User: The target is 6-carboxy-5,6,7,8-tetrahydropterin synthase from Syntrophomonadaceae: MPYYLTVSQNFEAAHYLSGYSGNCANIHGHTWKVEVTIVGSQLDSIGMLVDFRDIRRELAAVLVQFDHALINEIAPFDKINPTSENLAFFIYQHMKGQFAGYRLESVKVWESEHAWAVYKEEE

The starting binder is a nanobody: QLQLVESGGGLVQAGGSMRLSCAASGFTDDYYMGWHRQAPGKQRELVAKIYNGRIRYDDSVKGRFTISRDNTKNTVYLQMNSLKVEDTAVYYCAAYSIIPEDPNDYWGQGTQVTVSS

Predicted structure:
Amino acid sequence: MPYYLTVSQNFEAAHYLSGYSGNCANIHGHTWKVEVTIVGSQLDSIGMLVDFRDIRRELAAVLVQFDHALINEIAPFDKINPTSENLAFFIYQHMKGQFAGYRLESVKVWESEHAWAVYKEEE
Amino acid sequence: QLQLVESGGGLVQAGGSMRLSCAASGFTDDYYMGWHRQAPGKQRELVAKIYNGRIRYDDSVKGRFTISRDNTKNTVYLQMNSLKVEDTAVYYCAAYSIIPEDPNDYWGQGTQVTVSS
Repeated sequence: MPYYLTVSQNFEAAHYLSGYSGNCANIHGHTWKVEVTIVGSQLDSIGMLVDFRDIRRELAAVLVQFDHALINEIAPFDKINPTSENLAFFIYQHMKGQFAGYRLESVKVWESEHAWAVYKEEE
Repeated sequence: QLQLVESGGGLVQAGGSMRLSCAASGFTDDYYMGWHRQAPGKQRELVAKIYNGRIRYDDSVKGRFTISRDNTKNTVYLQMNSLKVEDTAVYYCAAYSIIPEDPNDYWGQGTQVTVSS
């Protein structure tokens, strides 16, 4: 039976969406929340799948480039809109493979308290 | 045409060095490039990856292995120093898009590295 471990981290960043017809076309900032979920079945000798601090450390290493920045200036977001969907995909691709023996299940990016995007691979 | 072709593998004594090359024709800076390895009976695991000058290593190789990318030659290198028997594996070059336009992962056919004691 698999275990699912989730960590979250926030960062503060500005962005804008090119080609959008609403207020999001203008530069604006907000708090981003990112959740990363790892899945696996094999616990170590003390009953842990993976240390949460290891997951948080890897997530922080991805997010540090965005914190207190304009995301549109950071590749690949100089070429594609920094939407919650595209951020979720980017973070997923940067983190996959970093947890030997366990699988990156999903990345969730919260645009607000009420809306989020999730990226996960099939299977 | 998007292709990854590894070269440079072979037999080396423990403590020795080896450099792997990956010809990465057609891969732009929208892809991060990496090396993975698979030892007999084990799952494929990340060794190193590079995107836009940002580099990550697995803890087991940090300080011994160096990944680099030469954009003028479309080639990714893995310099492996202070090799250990535990480094014996098939080494695969990989490319992952960092934008959803191409969600596929790309893999080379692999090159064998064998470290003898």

Where does it sit?

Model: All structures and binding outcomes here are computed, not measured. Numbering is sequential along each chain, with no antibody scheme.

The binder's CDR3 covers a hydrophobic patch formed by target Pro76, Ile80, Phe89 and Phe90, and extends to target Gln93 and Lys96. CDR2 reaches target Glu58, Gln65 and His94, while CDR1 aspartates pair with target Lys79.

User: Binder Lys49 hydrogen-bonds to the backbone of target His94, and binder Arg54 to target Gln65. What happens to affinity with Lys49→Leu/Arg54→Glu?

Model: Predicted affinity falls sharply, so the start remains the incumbent, the best design so far. No reliable pose emerges. A new negative charge near target Glu58 may be unfavorable, but neither substitution is isolated.

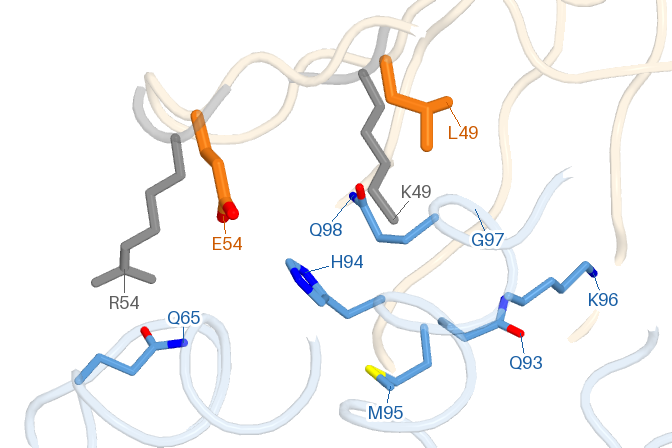
Lys49→Leu/Arg54→Glu near target Gln65 and His94, with old side chains gray, new ones orange and target residues blue. Each close-up shows one of several predicted models, with close polar atoms joined by dashes; some don't hold up in repeat predictions, and the text doesn't count them.

User: Binder Ile98 rests on target Pro76 and Phe90, and binder Ile99 on target Pro76 and Ile80. How does Ile98→Val/Ile99→Leu rank against the incumbent?

Model: The variant is predicted to bind more strongly and becomes the incumbent. Both positions keep their partners, so the contacts do not explain the gain. The smaller valine and differently branched leucine may together fit the patch more comfortably.

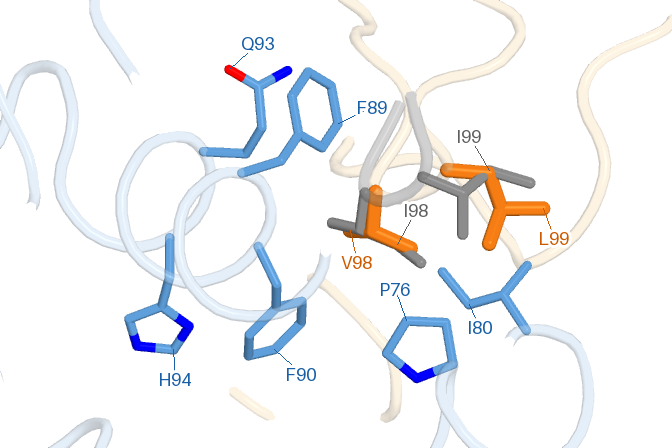
Ile98→Val/Ile99→Leu with target Pro76, Ile80 and Phe90.

User: Binder Tyr32 touches target Gln93 and hydrogen-bonds to His94, while binder Tyr96 lies against target Gln93 and Lys96. Is binding increased, decreased or unchanged by Tyr32→Ser/Tyr96→Thr?

Model: Essentially unchanged in the prediction, so the incumbent stays. Ser32 has no stable partner, and Thr96 keeps only target Gln93. New contacts from binder Tyr51 to target Ala75 and His94 may compensate for the missing rings.

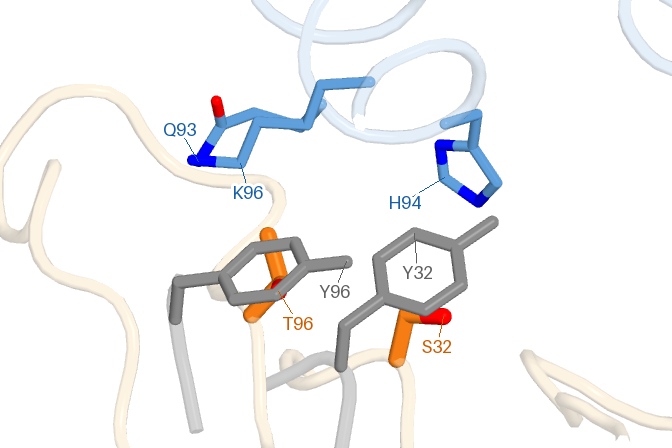
Tyr32→Ser/Tyr96→Thr with target Gln93, His94 and Lys96.

User: Binder Tyr51 leans on target Phe90, and the backbone of binder Ser97 hydrogen-bonds to target Gln93. Is Tyr51→Phe/Ser97→Ile predicted to bind more strongly?

Model: No, it is predicted to bind far more weakly, and it cannot be placed with confidence. Losing the tyrosine hydroxyl or crowding CDR3 with a branched side chain could be responsible.

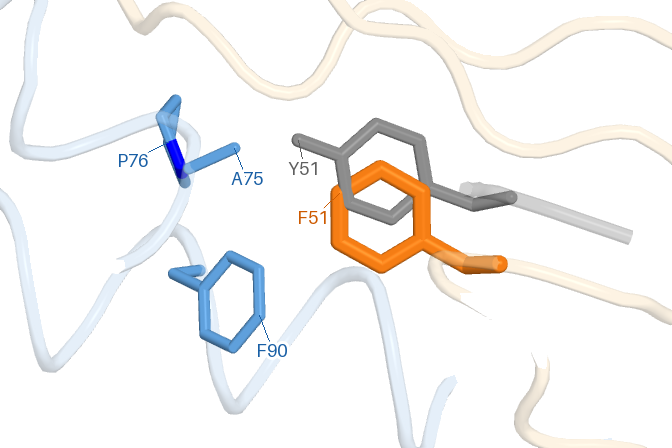
Tyr51→Phe with target Ala75, Pro76 and Phe90.

User: Binder Tyr96 contacts target Gln93 and Lys96, and binder Val98 contacts target Pro76 and Phe90. Does Tyr96→Thr/Val98→Leu make a better or worse binder?

Model: A worse one, by prediction. Leu98 additionally reaches target His94, while binder Tyr32 loses its hydrogen bond to that histidine and Thr96 keeps only target Gln93. Leucine may crowd the site, though its effect is not isolated.

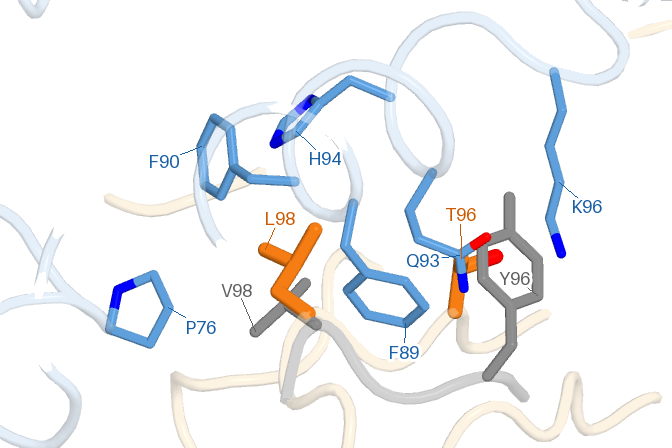
Tyr96→Thr/Val98→Leu with target Phe90, Gln93 and His94.

User: Binder Tyr32 lies against target Gln93 and His94. Is binding lower or higher after Tyr32→Thr?

Model: Neither; modelled binding is about the same, and the incumbent stays. Threonine preserves the hydrogen bond to target His94, and binder Tyr51 gains contact there, suggesting that position 32 needs no ring.

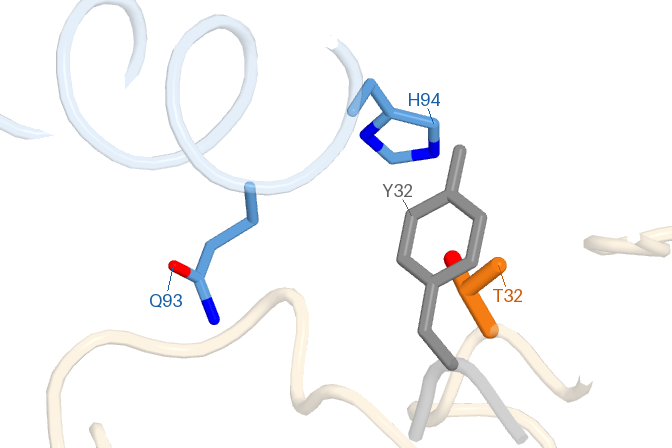
Tyr32→Thr with target Gln93 and His94.

User: Binder Leu99 covers target Pro76 and Ile80. What happens to affinity when it changes along with that tyrosine, in Tyr32→Thr/Leu99→Tyr?

Model: Predicted affinity falls. Tyr99 keeps the same partners, but binder Asp29 loses its salt bridge to target Lys79. Since Thr32 alone is neutral, the bulky ring at 99 is the likelier cause.

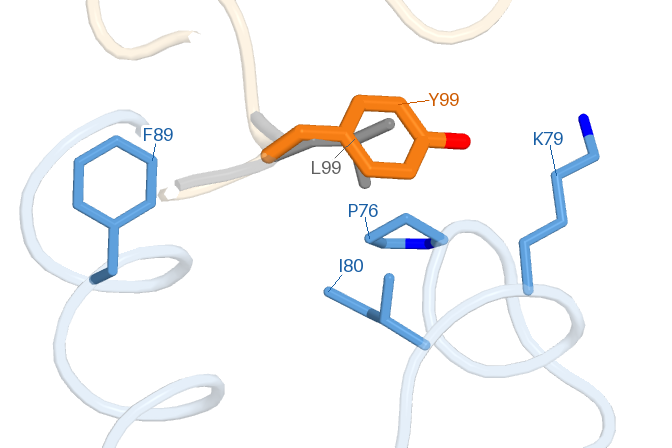
Leu99→Tyr with target Pro76, Lys79 and Ile80.

User: Binder Asp30 sits against target Lys79 in a salt bridge. Which binds more strongly, Asp30→Gly or the incumbent?

Model: The incumbent, according to the prediction. Glycine makes no lasting target contact. It removes a charged partner for the lysine and may also loosen CDR1.

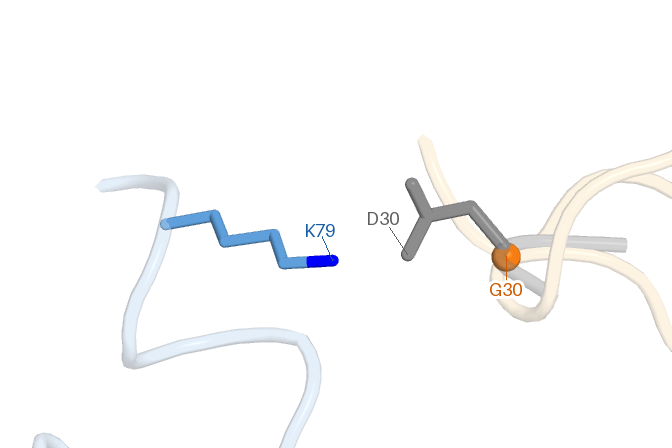
Asp30→Gly with target Lys79.

User: Besides that Asp30 bridge, binder Asp105 pairs with target Lys96, close to the like-charged target Glu121. How would you classify the effect of Asp30→Glu/Asp105→Trp?

Model: Predicted binding is decreased. Glu30 keeps the bridge to target Lys79, whereas Trp105 merely rests against target Lys96, and binder Lys49 loses its bond to that residue's backbone. Losing the charge pair may outweigh any relief from repulsion, although Glu30 could contribute.

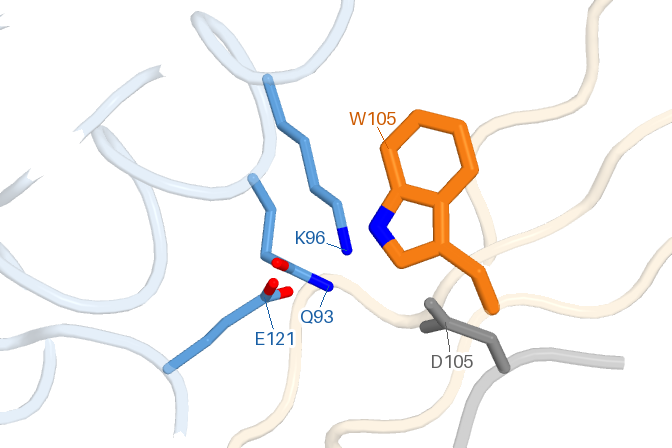
Asp105→Trp with target Lys96 and Glu121.

User: Binder Val98 nestles against target Pro76 and Phe90. Is Val98→Phe predicted to bind more strongly?

Model: No, predicted binding is far weaker, with no dependable pose. Phenylalanine is hydrophobic like the patch, but probably too large for the space.

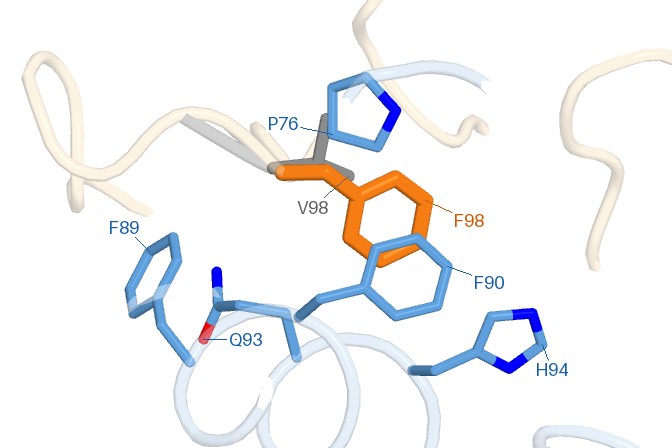
Val98→Phe with target Pro76, Phe89 and Phe90.

User: Binder Lys49 hydrogen-bonds to the target backbone at Gln93, His94 and Lys96, and binder Arg54 to target Gln65 and the Ala75 backbone. Is Lys49→Ser/Arg54→Tyr better or worse?

Model: Neither; it is predicted to be comparable and is not carried forward. Ser49 loses steady contact, while Tyr54 meets target Ala61 and hydrogen-bonds to His94. The ring's contacts may offset the lost polar bonds.

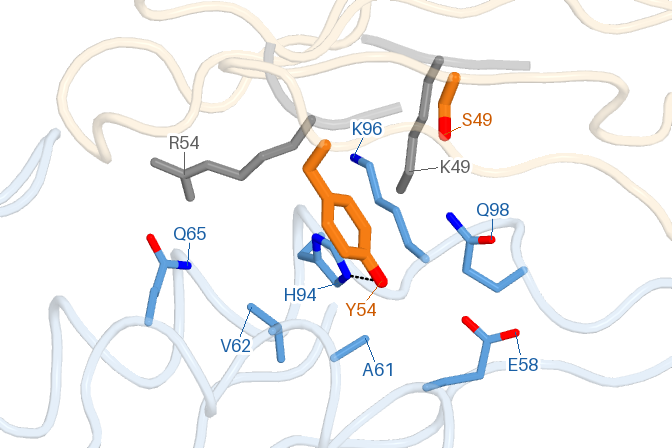
Lys49→Ser/Arg54→Tyr with target Ala61, Gln65 and His94.

User: Binder Tyr51 touches target Phe90, and binder Ser97 bonds through its backbone to target Gln93. Is binding lower or higher after Tyr51→Val/Ser97→Asn?

Model: Much lower in the prediction, without a trustworthy pose. The interface may depend on tyrosine at 51, a small residue at 97, or both; paired substitutions cannot say which.

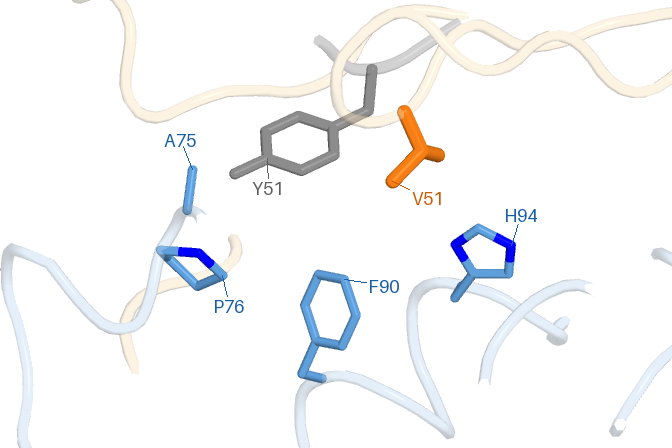
Tyr51→Val overlaid on the incumbent's pose, with target Ala75 and Phe90.

User: Binder Arg54 bonds to target Gln65 and Ala75, and binder Tyr96 lies on target Gln93 and Lys96. What happens to affinity with Arg54→Met/Tyr96→Thr?

Model: Predicted affinity rises, making this the incumbent. Met54 settles against target Val62, Gln65 and Phe90, while Thr96 only grazes the tyrosine's partners. Binder framework residues Gln43 and Leu46 gain hydrogen bonds to target Gln98. Flexible, nonpolar methionine plausibly suits this partly hydrophobic surface, but neither substitution is tested alone.

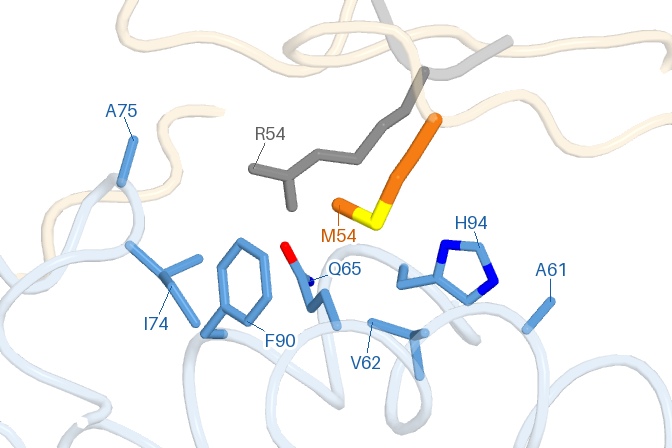
Arg54→Met with target Val62, Gln65 and Phe90.

User: Binder Tyr32 still touches target Gln93 and hydrogen-bonds to His94. How does Tyr32→Ile rank against the incumbent?

Model: The variant is modelled as stronger and becomes the incumbent. Ile32 keeps both partners without the hydrogen bond. The pose shifts: binder Tyr51 gains target Ala75 and His94, and binder Gln43 trades target Gln98 for the Gly101 backbone. Similar gains accompany the neutral threonine, so isoleucine's compact nonpolar packing may make the difference.

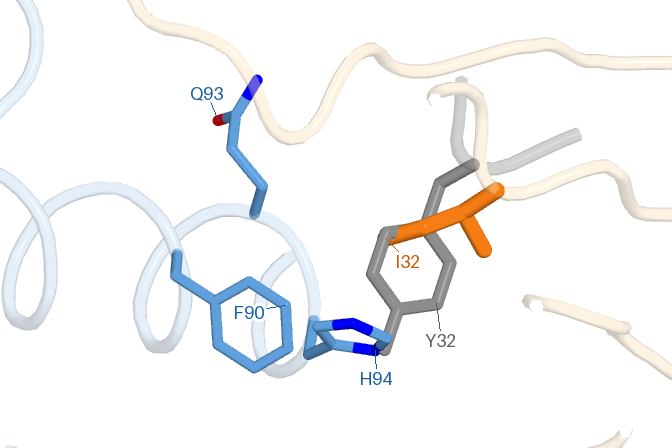
Tyr32→Ile with target Phe90, Gln93 and His94.

User: Binder Val98 remains on target Pro76 and Phe90. Is binding increased, decreased or unchanged by Val98→Tyr?

Model: Greatly decreased, by prediction. Tyr98 adds contact with target Gln93 and a hydrogen bond to His94, yet extra contacts need not mean a better fit. As with leucine and phenylalanine, crowding seems likely.

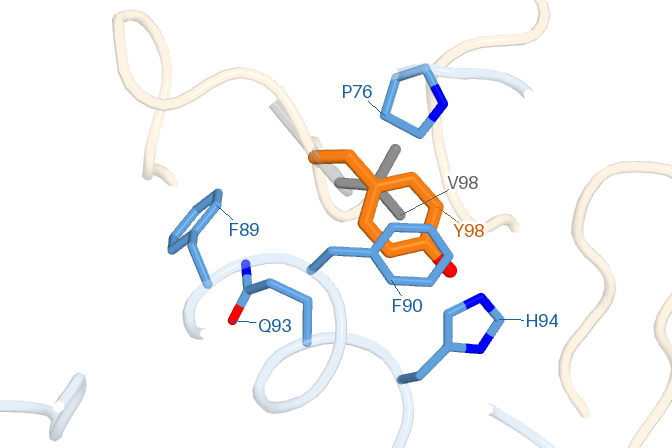
Val98→Tyr with target Pro76, Phe90 and His94.

User: Binder Met54 now only brushes target Ala61, Gln65 and His94, and binder Pro103 skims target Phe89, Gln93 and Lys96. Is Met54→Tyr/Pro103→Gly predicted to bind more strongly?

Model: No, it is predicted to be comparable, so the incumbent stays. Tyr54 contacts target Ala61 and Val62 and bonds to the His94 backbone, while Gly103 has no consistent partner. Both positions may be tolerant, or their effects may cancel.

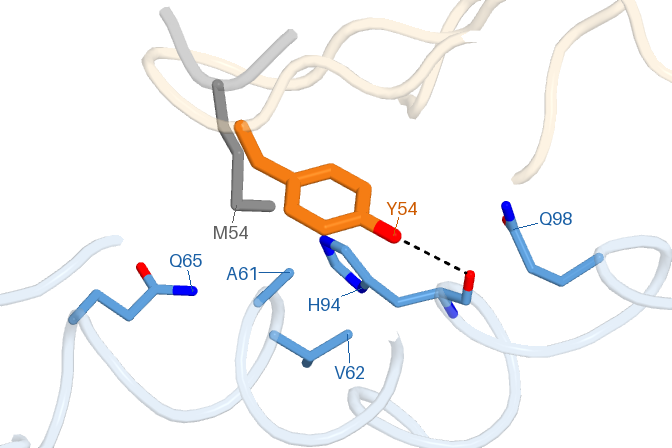
Met54→Tyr with target Ala61, Val62 and His94.

User: Binder Asp30 pairs with target Lys79, and binder Thr96 touches target Gln93. Does Asp30→Ser/Thr96→Met make a better or worse binder?

Model: Neither; expected binding is similar, and the pair is not kept. Ser30 hydrogen-bonds to target Lys79, and Met96 lies against target Lys96. Unlike glycine, serine retains a polar link to Lys79, which may suffice.

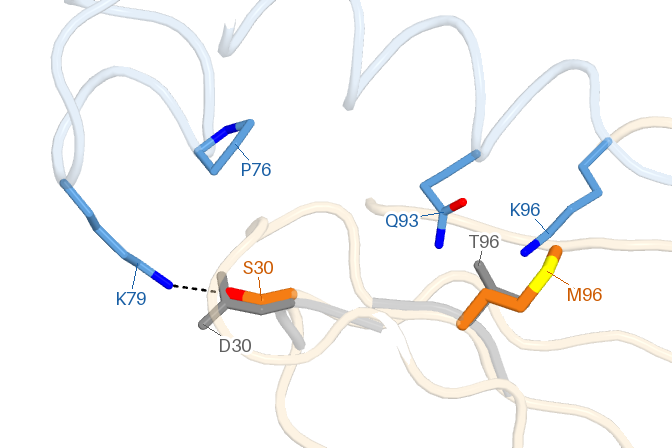
Asp30→Ser/Thr96→Met with target Lys79, Gln93 and Lys96.

User: Binder Asp29 also forms a salt bridge with target Lys79. Is binding lower or higher after Asp29→Asn?

Model: Neither; computed binding holds steady, leaving the incumbent in place. Asn29 makes no persistent target contact, so this bridge seems dispensable, perhaps because binder Asp30 still serves the lysine.

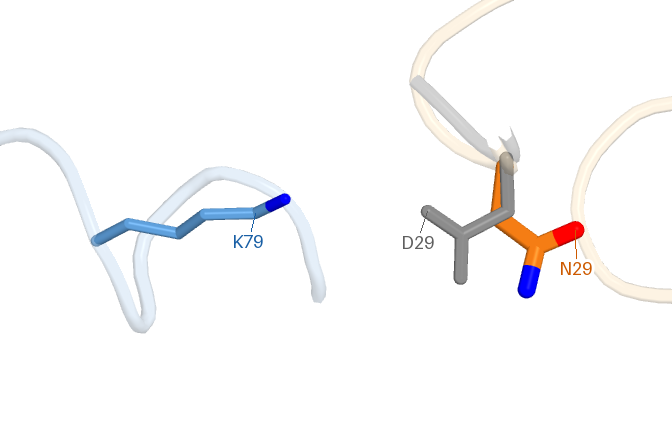
Asp29→Asn with target Lys79.

User: Binder Leu99 rests on target Pro76 and Ile80, while binder Pro103 lightly touches target Phe89, Gln93 and Lys96. What happens to affinity with Leu99→Tyr/Pro103→Gly?

Model: Predicted affinity falls. Tyr99 adds contact with target Lys79, and Gly103 has no stable partner. Both pairs containing Tyr99 fare worse, suggesting that this spot prefers an aliphatic side chain, though glycine may contribute here.

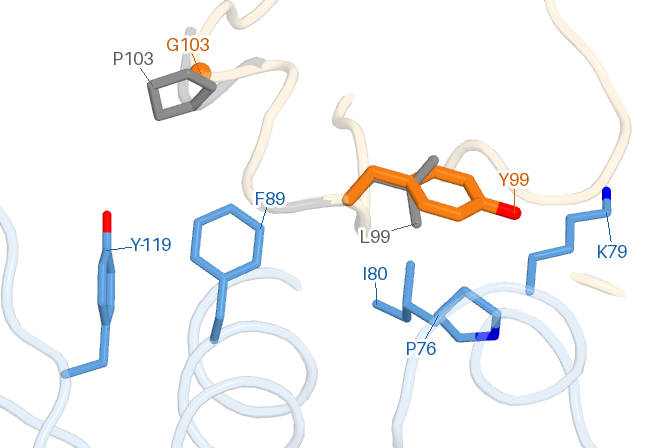
Leu99→Tyr/Pro103→Gly with target Pro76, Lys79, Ile80 and Phe89.

User: Which design ranks best overall?

Model: The one carrying Tyr32→Ile/Arg54→Met/Tyr96→Thr/Ile98→Val/Ile99→Leu, which has a confidently modelled interface and is predicted to bind far better than the start.

Its sequence is: QLQLVESGGGLVQAGGSMRLSCAASGFTDDYIMGWHRQAPGKQRELVAKIYNGMIRYDDSVKGRFTISRDNTKNTVYLQMNSLKVEDTAVYYCAATSVLPEDPNDYWGQGTQVTVSS

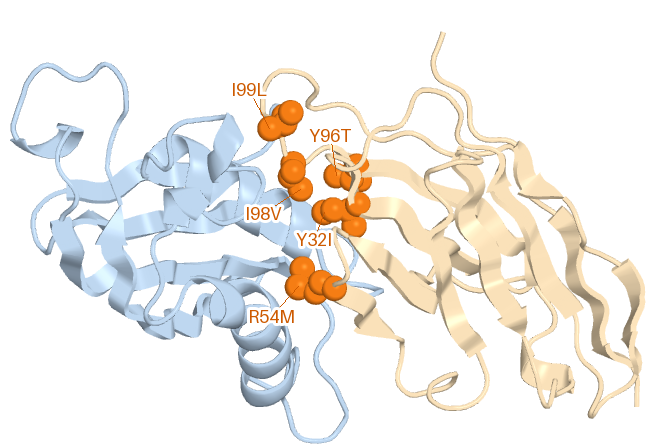
The final complex, with the target pale blue, the binder pale orange and side chains that differ from the start as orange spheres.

User: What does this target want from a binder?

Model: The predictions favor modestly sized aliphatic side chains on the hydrophobic patch: binder Val98 and Leu99 over target Pro76, Phe90 and Ile80, with binder Pro100 on target Phe89. They also favor binder Ile32 against target Gln93 and His94, the binder pair Met54 and Thr96, and keeping binder Tyr51 and Ser97 together.

Around that core, they favor an acidic or hydrogen-bonding residue at binder position 30 for target Lys79, and probably binder Asp105 for target Lys96. Binder positions 29 and 96 look more forgiving.

They disfavor aromatic rings at binder position 98 most clearly, along with glycine at 30, tyrosine at 99 and the combination of Leu49 with Glu54.